# Side-chain swaps in a minibinder against a Lysobacter DUF6869 protein

The surface covered by the binder ran across several helices and loops of the target, a DUF6869 domain-containing protein from Lysobacter, and mixed hydrophobic patches with acidic side chains. The binder had 68 residues in three helices. Nothing was measured experimentally: all structures and binding effects were computational predictions.

Target: MAWPFDSEEQLDEWVEAFIEEHKEEPPEDPDALEAFFQAKAAATNQSSDIETLLSDPEMFAIHQGHEEDVWRFILKVIARRPPKHVLGYLAAGLLEDLIAFRGWQFIDRIEAEAEKDPLFRNTLHGVWRNASSEEIWERVVRARGEEKDLLH

Starting binder: MMSRKALLFFLRFALFRFFIHIEKYEDASELDRRIIEYIESIDEEELDEEQRRLVEKAKRVIKELKEQ

Structure prediction before any mutation:
């Protein structure tokens, strides 16, 4: 599957694949945790475009000028109301990197979306500052509010 | 040590889990303490730049949790 998307249907397919890939909650058993992530990594090699989006800034669509498609992808994932651990992967991956590298481009939209969608607002709590400027980060913190439990 | 992909998935899971589930280090579950110990044991010299950046972020978060 190539980036950028060839069609809206292909974007929706990526959204469903992302949710399916991450829907299984990691085990509470510490001794099982490493094996879980090793198996997860092995299983996702066949659908590597999503992993590239999540893990490799040099392959990252944000650096290659596809950041608007990443924004659309993020919104579509959240619109599907997936389980919290899926939102966690999204937040600590694509959303965080979008803010860190393109914060000025998206911050107004992030504030607007957080105001109107409690689930988006709560997803922002999974975002860490990363490389964000102090000004962008302060705006993100204000936008997400103090309530972490809206994901439940 | 986990493969590159596995480590990245694990670190993003850990960061999200710490923020959602732990307000203070003394409230950490046994699972969370094991995750923290694993992250603190990672030798950053064996990592590529992307892994190192994420590990450094995770260690910074852990330090903040311990200092509350």
């Amino acid at each position: 599957m190539a980036w950028p998307f060839d069609s809206e249907e292909q974007l929706d397919e990526w959204v469903e694949a992302f949710i399916e890939e991450h829907k299984e909650e990691p085990p509470e058993d510490p001794d099982a945790l490493e094996a879980f992530f090793q198996a997860k990594a092995a299983a996702t090699n066949q659908s590597s475009d999503i992993e590239t989006l999540l893990s490799d800034p040099e392959m990252f669509a944000i650096h290659q000028g596809h950041e608007e498609d990443v924004w659309r992808f993020i919104l579509k994932v959240i619109a599907r109301r997936p389980p919290k651990h899926v939102l966690g992967y999204l937040a600590a991956g694509l959303l965080e990197d979008l803010i860190a590298f393109r914060g000025w481009q998206f911050i107004d939209r992030i504030e607007a979306e957080a105001e109107k969608d409690p689930l988006f607002r709560n997803t922002l709590h999974g975002v860490w500052r990363n490389a964000s400027s102090e000004e962008i980060w302060e705006r993100v913190v204000r936008a997400r509010g103090e309530e972490k439990d809206l994901l439940h | 040590m986990m493969s590159r992909k596995a480590l990245l998935f694990f670190l993003r899971f850990a960061l999200f889990r710490f923020f959602i589930h732990i307000e203070k280090y003394e409230d950490a579950s046994e699972l969370d303490r094991r995750i923290i110990e694993y992250i603190e044991s990672i030798d950053e010299e064996e990592l590529d730049e992307e892994q190192r950046r994420l590990v450094e972020k995770a260690k910074r978060v852990i330090k903040e949790l311990k200092e509350q």

At the start, the binder's first helix lay along the target's F37, Y89 and W128. Its second helix met the target's P30 and L33, and its third reached the target's E96 and W128. Each trial applied swaps to the parent, meaning the best design up to that point.

## Trial 1: A6V/F9I/F10K/F16M

For binding the target, A6V/F9I/F10K/F16M was predicted to be detrimental. The variant could not be docked with confidence. The binder's A6, F9 and F10 had all rested against the target's F37, so disturbing that hydrophobic cluster was a plausible cause, though no swap was isolated.

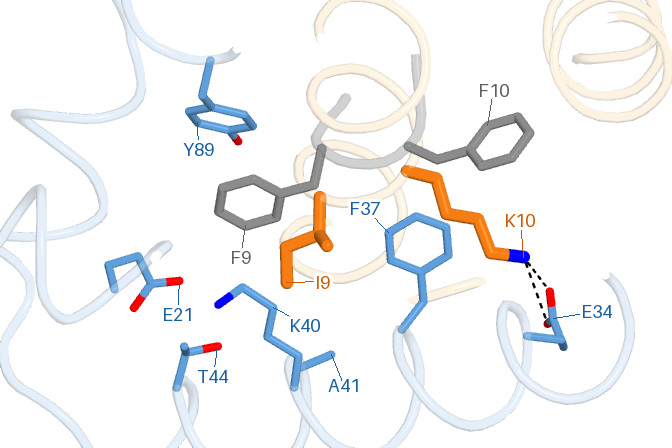
F9I and F10K near the target's F37 and K40, with old side chains gray, new ones orange and target residues blue. Dashes in these pictures mark polar contacts in a single prediction; the text follows the consensus of the predictions, so the two can differ.

## Trial 2: F19S

In this binder, F19S greatly boosted predicted binding. The phenylalanine had leaned on the target's H125, W128 and K148. Serine kept the W128 contact and a backbone hydrogen bond to K148, and added a hydrogen bond to the H125 backbone. A small polar residue apparently suited this loop better than a bulky ring. The variant became the parent.

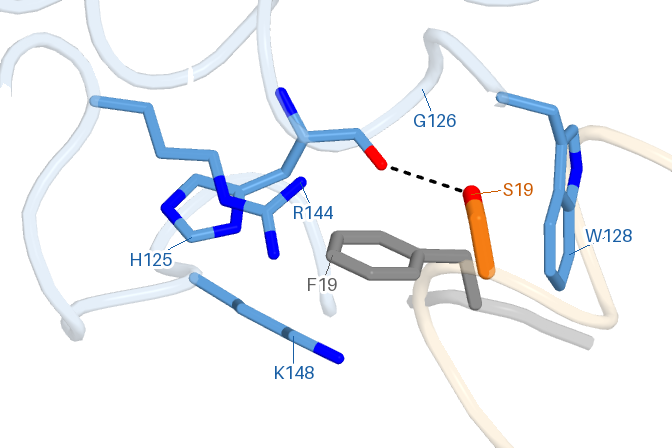
F19S beside the target's H125, W128 and K148.

## Trial 3: M1E/M2Q/R12L/F13W

Carrying M1E/M2Q/R12L/F13W, the binder was expected to bind far worse than the parent. Binder positions 1 and 3 lost their backbone hydrogen bonds to the target's Q38, and L12 fell short of the target's G93. W13 added contact with the target's Y89, which evidently did not compensate.

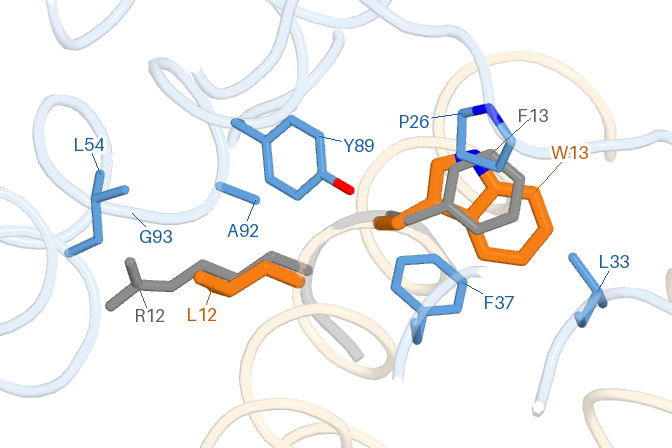
R12L and F13W near the target's F37, Y89 and G93.

## Trial 4: F13Y/I20N/Y38E

With F13Y/I20N/Y38E applied, modelled binding weakened sharply. The binder's Y13 no longer touched the target's L33, and N20 gave up the isoleucine's packing against the target's H125 and L151. The binder's E38 also put a negative charge beside the target's E34. Lost packing and repulsion could both have contributed.

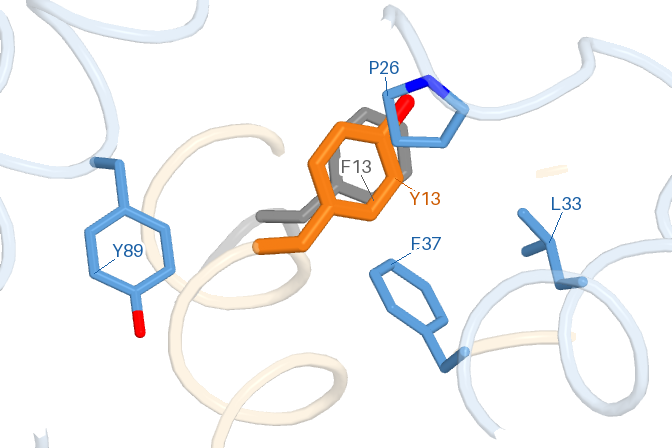
F13Y among the target's P26, L33 and F37.

## Trial 5: F9M/R12Y/F16T

F9M/R12Y/F16T on the binder brought computed binding down from the parent's. M9 reached the target's E21 but lost the ring's contacts with H22, A41 and Y89. The binder's Y12 had the same neighbours as the arginine, and T16 hydrogen-bonded to the backbone of the target's G88. That bond did not rescue the combination.

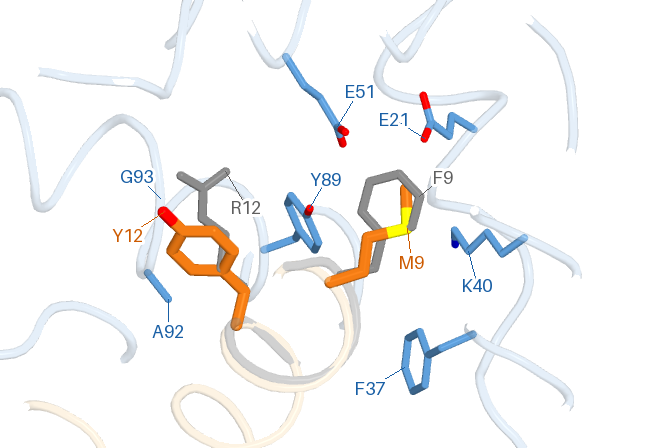
F9M and R12Y near the target's E21, F37 and Y89.

## Trial 6: S3T/K5E/F10Y/F13Y

S3T/K5E/F10Y/F13Y was tried, and binding dropped in the model. The binder's T3 gained a hydrogen bond to the target's Q38, Y10 added the target's L33, and Y13 kept its contacts. However, K5E broke a salt bridge to the target's E51, and the binder's R12 left the target's A92 and G93. These losses may have outweighed the gains.

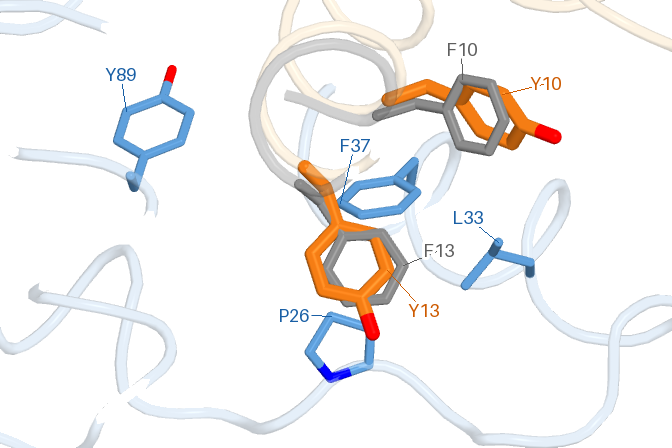
F13Y and F10Y beside the target's L33 and F37.

## Trial 7: S3L/F16V/K57I

As far as predicted binding went, S3L/F16V/K57I was strongly detrimental. The binder's L3 lost the backbone hydrogen bond to the target's Q38, while V16 still met the target's G88. K57I traded a salt bridge with the target's E96 for packing on W128 and N130, probably a poor exchange beside an acidic patch.

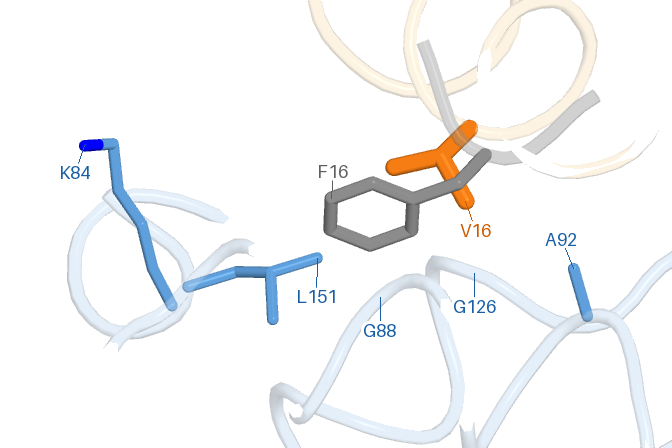
F16V near the target's G88 and A92.

## Trial 8: K5R/L31P/R34A/E50D

K5R/L31P/R34A/E50D did not appreciably alter predicted binding, and the parent was retained. The binder's R5 paired with the target's D49 in place of E51, preserving a charge match. Binder positions 31 and 34 still touched the target's P30. The salt bridge from R34 to the target's D31 disappeared and seemed dispensable in this combination.

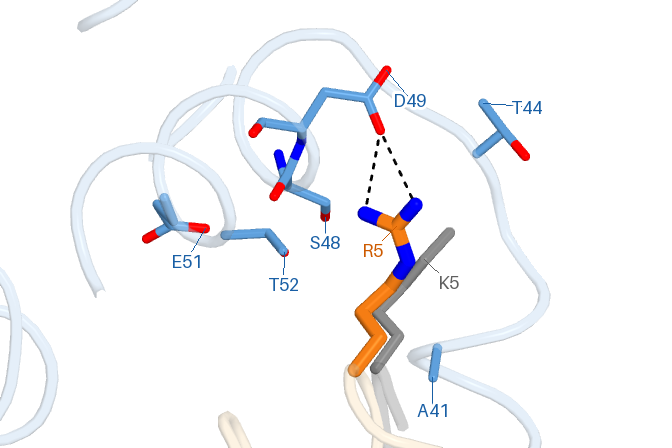
K5R near the target's D49 and E51.

## Trial 9: L8I/F10D/R34P/L65N

The binder carrying L8I/F10D/R34P/L65N was predicted to bind much worse than the parent. No reliable binding geometry emerged. F10D put a charge where a ring had met the target's F37, and R34P placed proline within the binder's second helix. Either could have been disruptive.

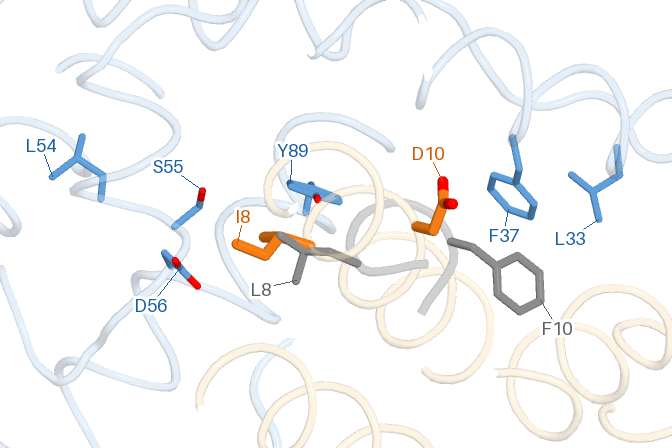
F10D and L8I with the target's L33, F37 and S55.

## Trial 10: M1R/S3A/K5E

When M1R/S3A/K5E was applied, the computed interaction weakened greatly. The binder's R1 kept its backbone hydrogen bond to the target's Q38, but A3 only grazed that residue. E5 again forfeited the salt bridge to the target's E51, suggesting that an acid was a poor fit here.

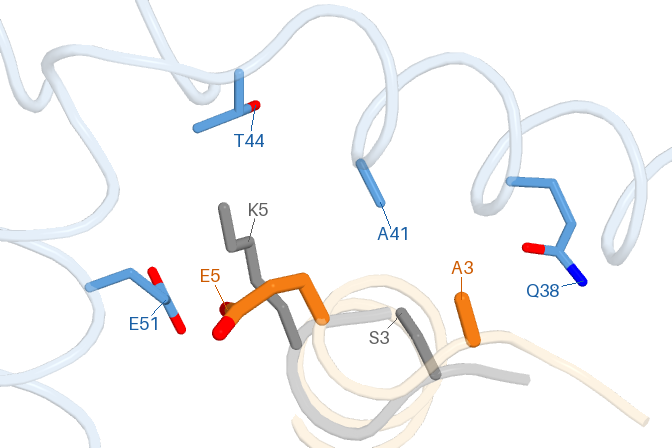
K5E and S3A near the target's Q38 and E51.

## Trial 11: F9R

F9R left predicted binding about level with the parent's. Arginine kept contact with the target's F37, formed salt bridges with E21 and E51, and hydrogen-bonded to T44, but lost K40 and A41. The polar gains may have just offset the lost packing and the cost of partly burying a charge. The parent stayed.

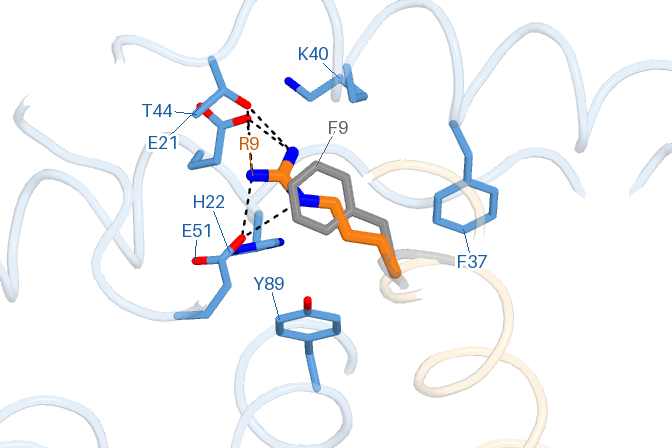
F9R among the target's E21, F37, T44 and E51.

## Trial 12: M2N/S3Y/A6H/R34I

With M2N/S3Y/A6H/R34I, binding fell steeply in the model. The binder's placement became uncertain. Its small S3 and A6 had sat against the target's Q38, with A6 also on F37, so larger rings may have crowded that surface.

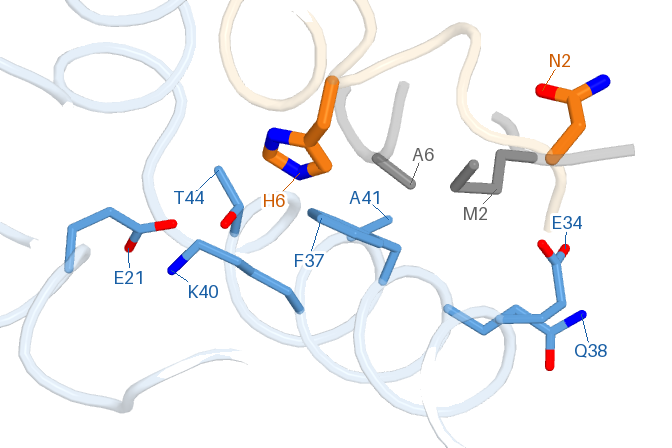
A6H and M2N near the target's E34, F37 and Q38.

## Trial 13: F9R/F10Y/V61K

For binding the target, F9R/F10Y/V61K was predicted to be beneficial. The binder's R9 bridged the target's E21 and E51, and Y10 covered the target's L33 as well as F37. K61 kept the valine's contact with the target's W128 and added a salt bridge to E96. The binder's R12 moved to the target's E21, L54 and S55. Since F9R alone had been neutral, the gain probably needed one or both of the other swaps. This became the parent.

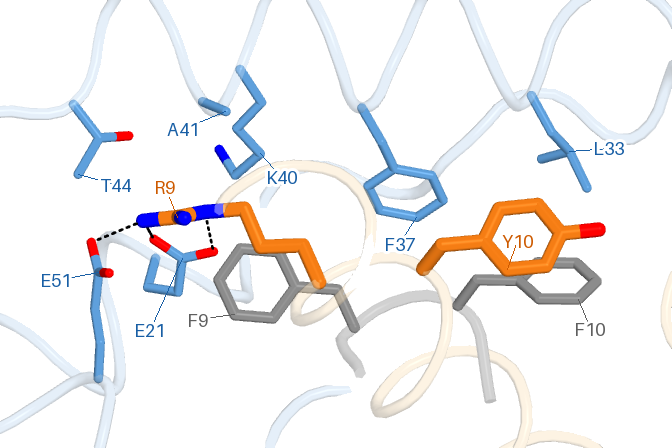
F9R and F10Y with the target's E21, L33, F37 and E51.

## Trial 14: K61R

In this binder, K61R made little difference to predicted binding. Like lysine, arginine lay against the target's W128 and paired with E96, so either long, positive side chain seemed suitable. The parent kept lysine.

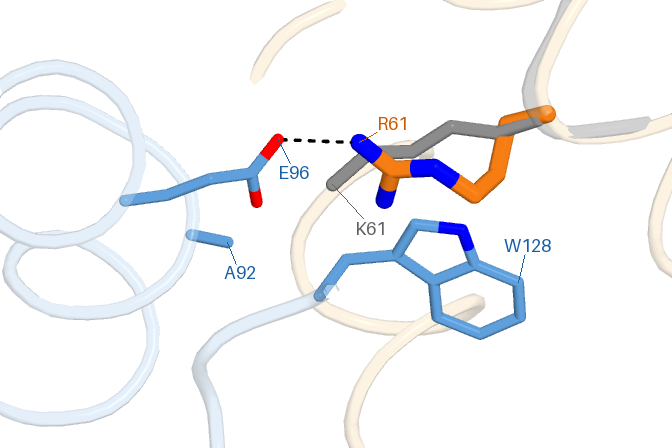
K61R beside the target's E96 and W128.

## Trial 15: F16Y

Carrying F16Y, the binder was expected to bind like the parent. Both rings rested on the target's H85, G88 and Y89, and the added hydroxyl found no hydrogen-bond partner on the target. The swap was not kept.

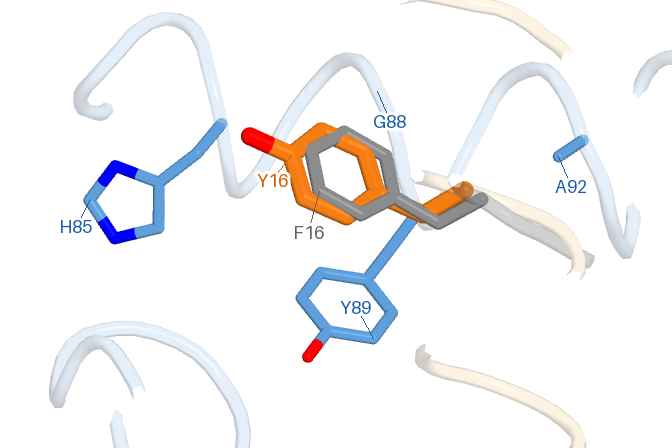
F16Y against the target's H85, G88 and Y89.

## Trial 16: F16Y/I20N/I35M/R53F

When F16Y/I20N/I35M/R53F was applied, modelled binding strengthened. The binder's Y16 now hydrogen-bonded to the backbone of the target's L151. N20 kept contact with the target's L151 and H152, and M35 stayed on the target's L33. F53 gave up a salt bridge to the target's D56 but spread across D56, E58, D97 and F101. That broader packing may have helped, although only F16Y had been tested alone. All four swaps passed into the new parent.

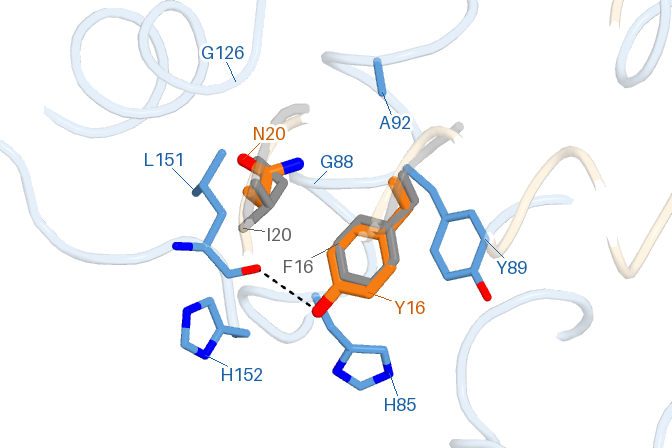
F16Y and I20N near the target's Y89, L151 and H152.

## Trial 17: L15F/L31V/E64K

L15F/L31V/E64K took computed binding below the parent's. The swapped residues kept their partners, so their own contacts did not explain the decline. Elsewhere, the binder's R12 lost its salt bridge to the target's E21 and its hydrogen bond to S55, a possible indirect cause.

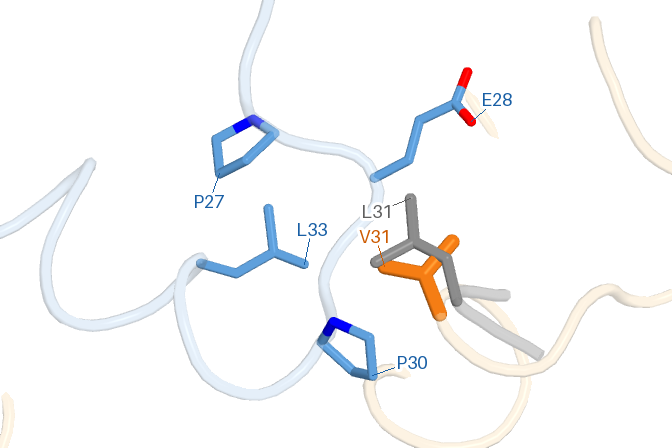
L31V near the target's E28 and P30.

## Trial 18: F13L/F18W/L31A/K61L

F13L/F18W/L31A/K61L was tried, and predicted binding dropped sharply. The binder shifted on the target. Its L13 lost the target's Y89, A31 lost the target's E28, and L61 could not pair with the target's E96. Firmer contact between the binder's W18 and the target's W128 apparently fell short of compensating.

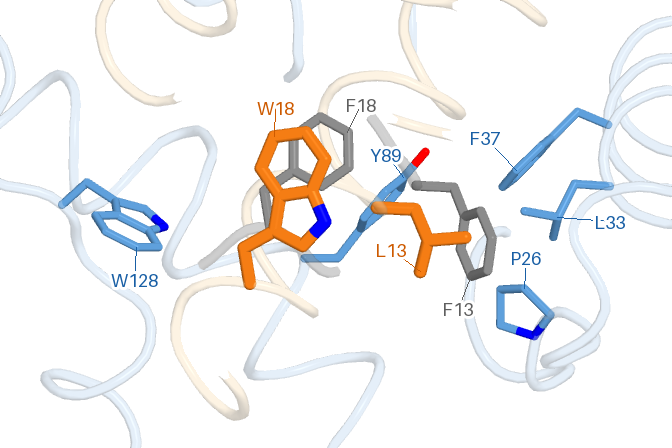
F13L and F18W with the target's F37, Y89 and W128.

## The resulting design

The best design came from trial 16. It carried F9R/F10Y/F16Y/F19S/I20N/I35M/R53F/V61K and was predicted to bind far better than the starting binder, with a confidently modelled interface.

Final binder: MMSRKALLRYLRFALYRFSNHIEKYEDASELDRRMIEYIESIDEEELDEEQRFLVEKAKRKIKELKEQ

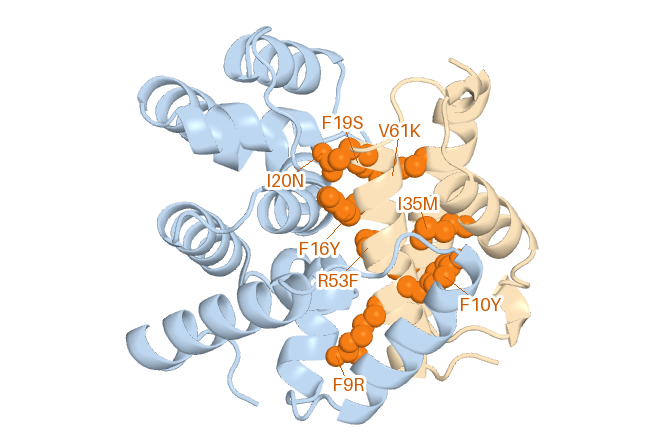
The final complex, with the target pale blue, the binder pale orange and side chains that differ from the start as orange spheres.

## What the predictions favored

The predictions favored aromatic residues along the binder's first helix: phenylalanine or tyrosine at 10 and phenylalanine at 13 over the target's L33 and F37, and phenylalanine or tyrosine at 16 against the target's G88 and Y89. Serine at binder position 19, beside the target's W128 loop, gave the only gain traceable to a single swap.

Around this core, they favored long, positive side chains facing acids. The binder's R9 and R12 met the target's E21, with R9 also reaching E51, while K57 and lysine or arginine at 61 met the target's E96. Small residues at binder positions 3 and 6 suited the surface around the target's Q38, and phenylalanine at 53 fitted near the target's F101.

Designs fared worse in the predictions when they put a charge at binder position 10, an acid at 5 or 38, bulk at 3 or 6, a non-aromatic residue at 16, or an aliphatic one in place of lysine at 57 or 61. Every replacement of the binder's F13 also accompanied a decline. All of these came from combined swaps, so they marked likely risks rather than isolated effects.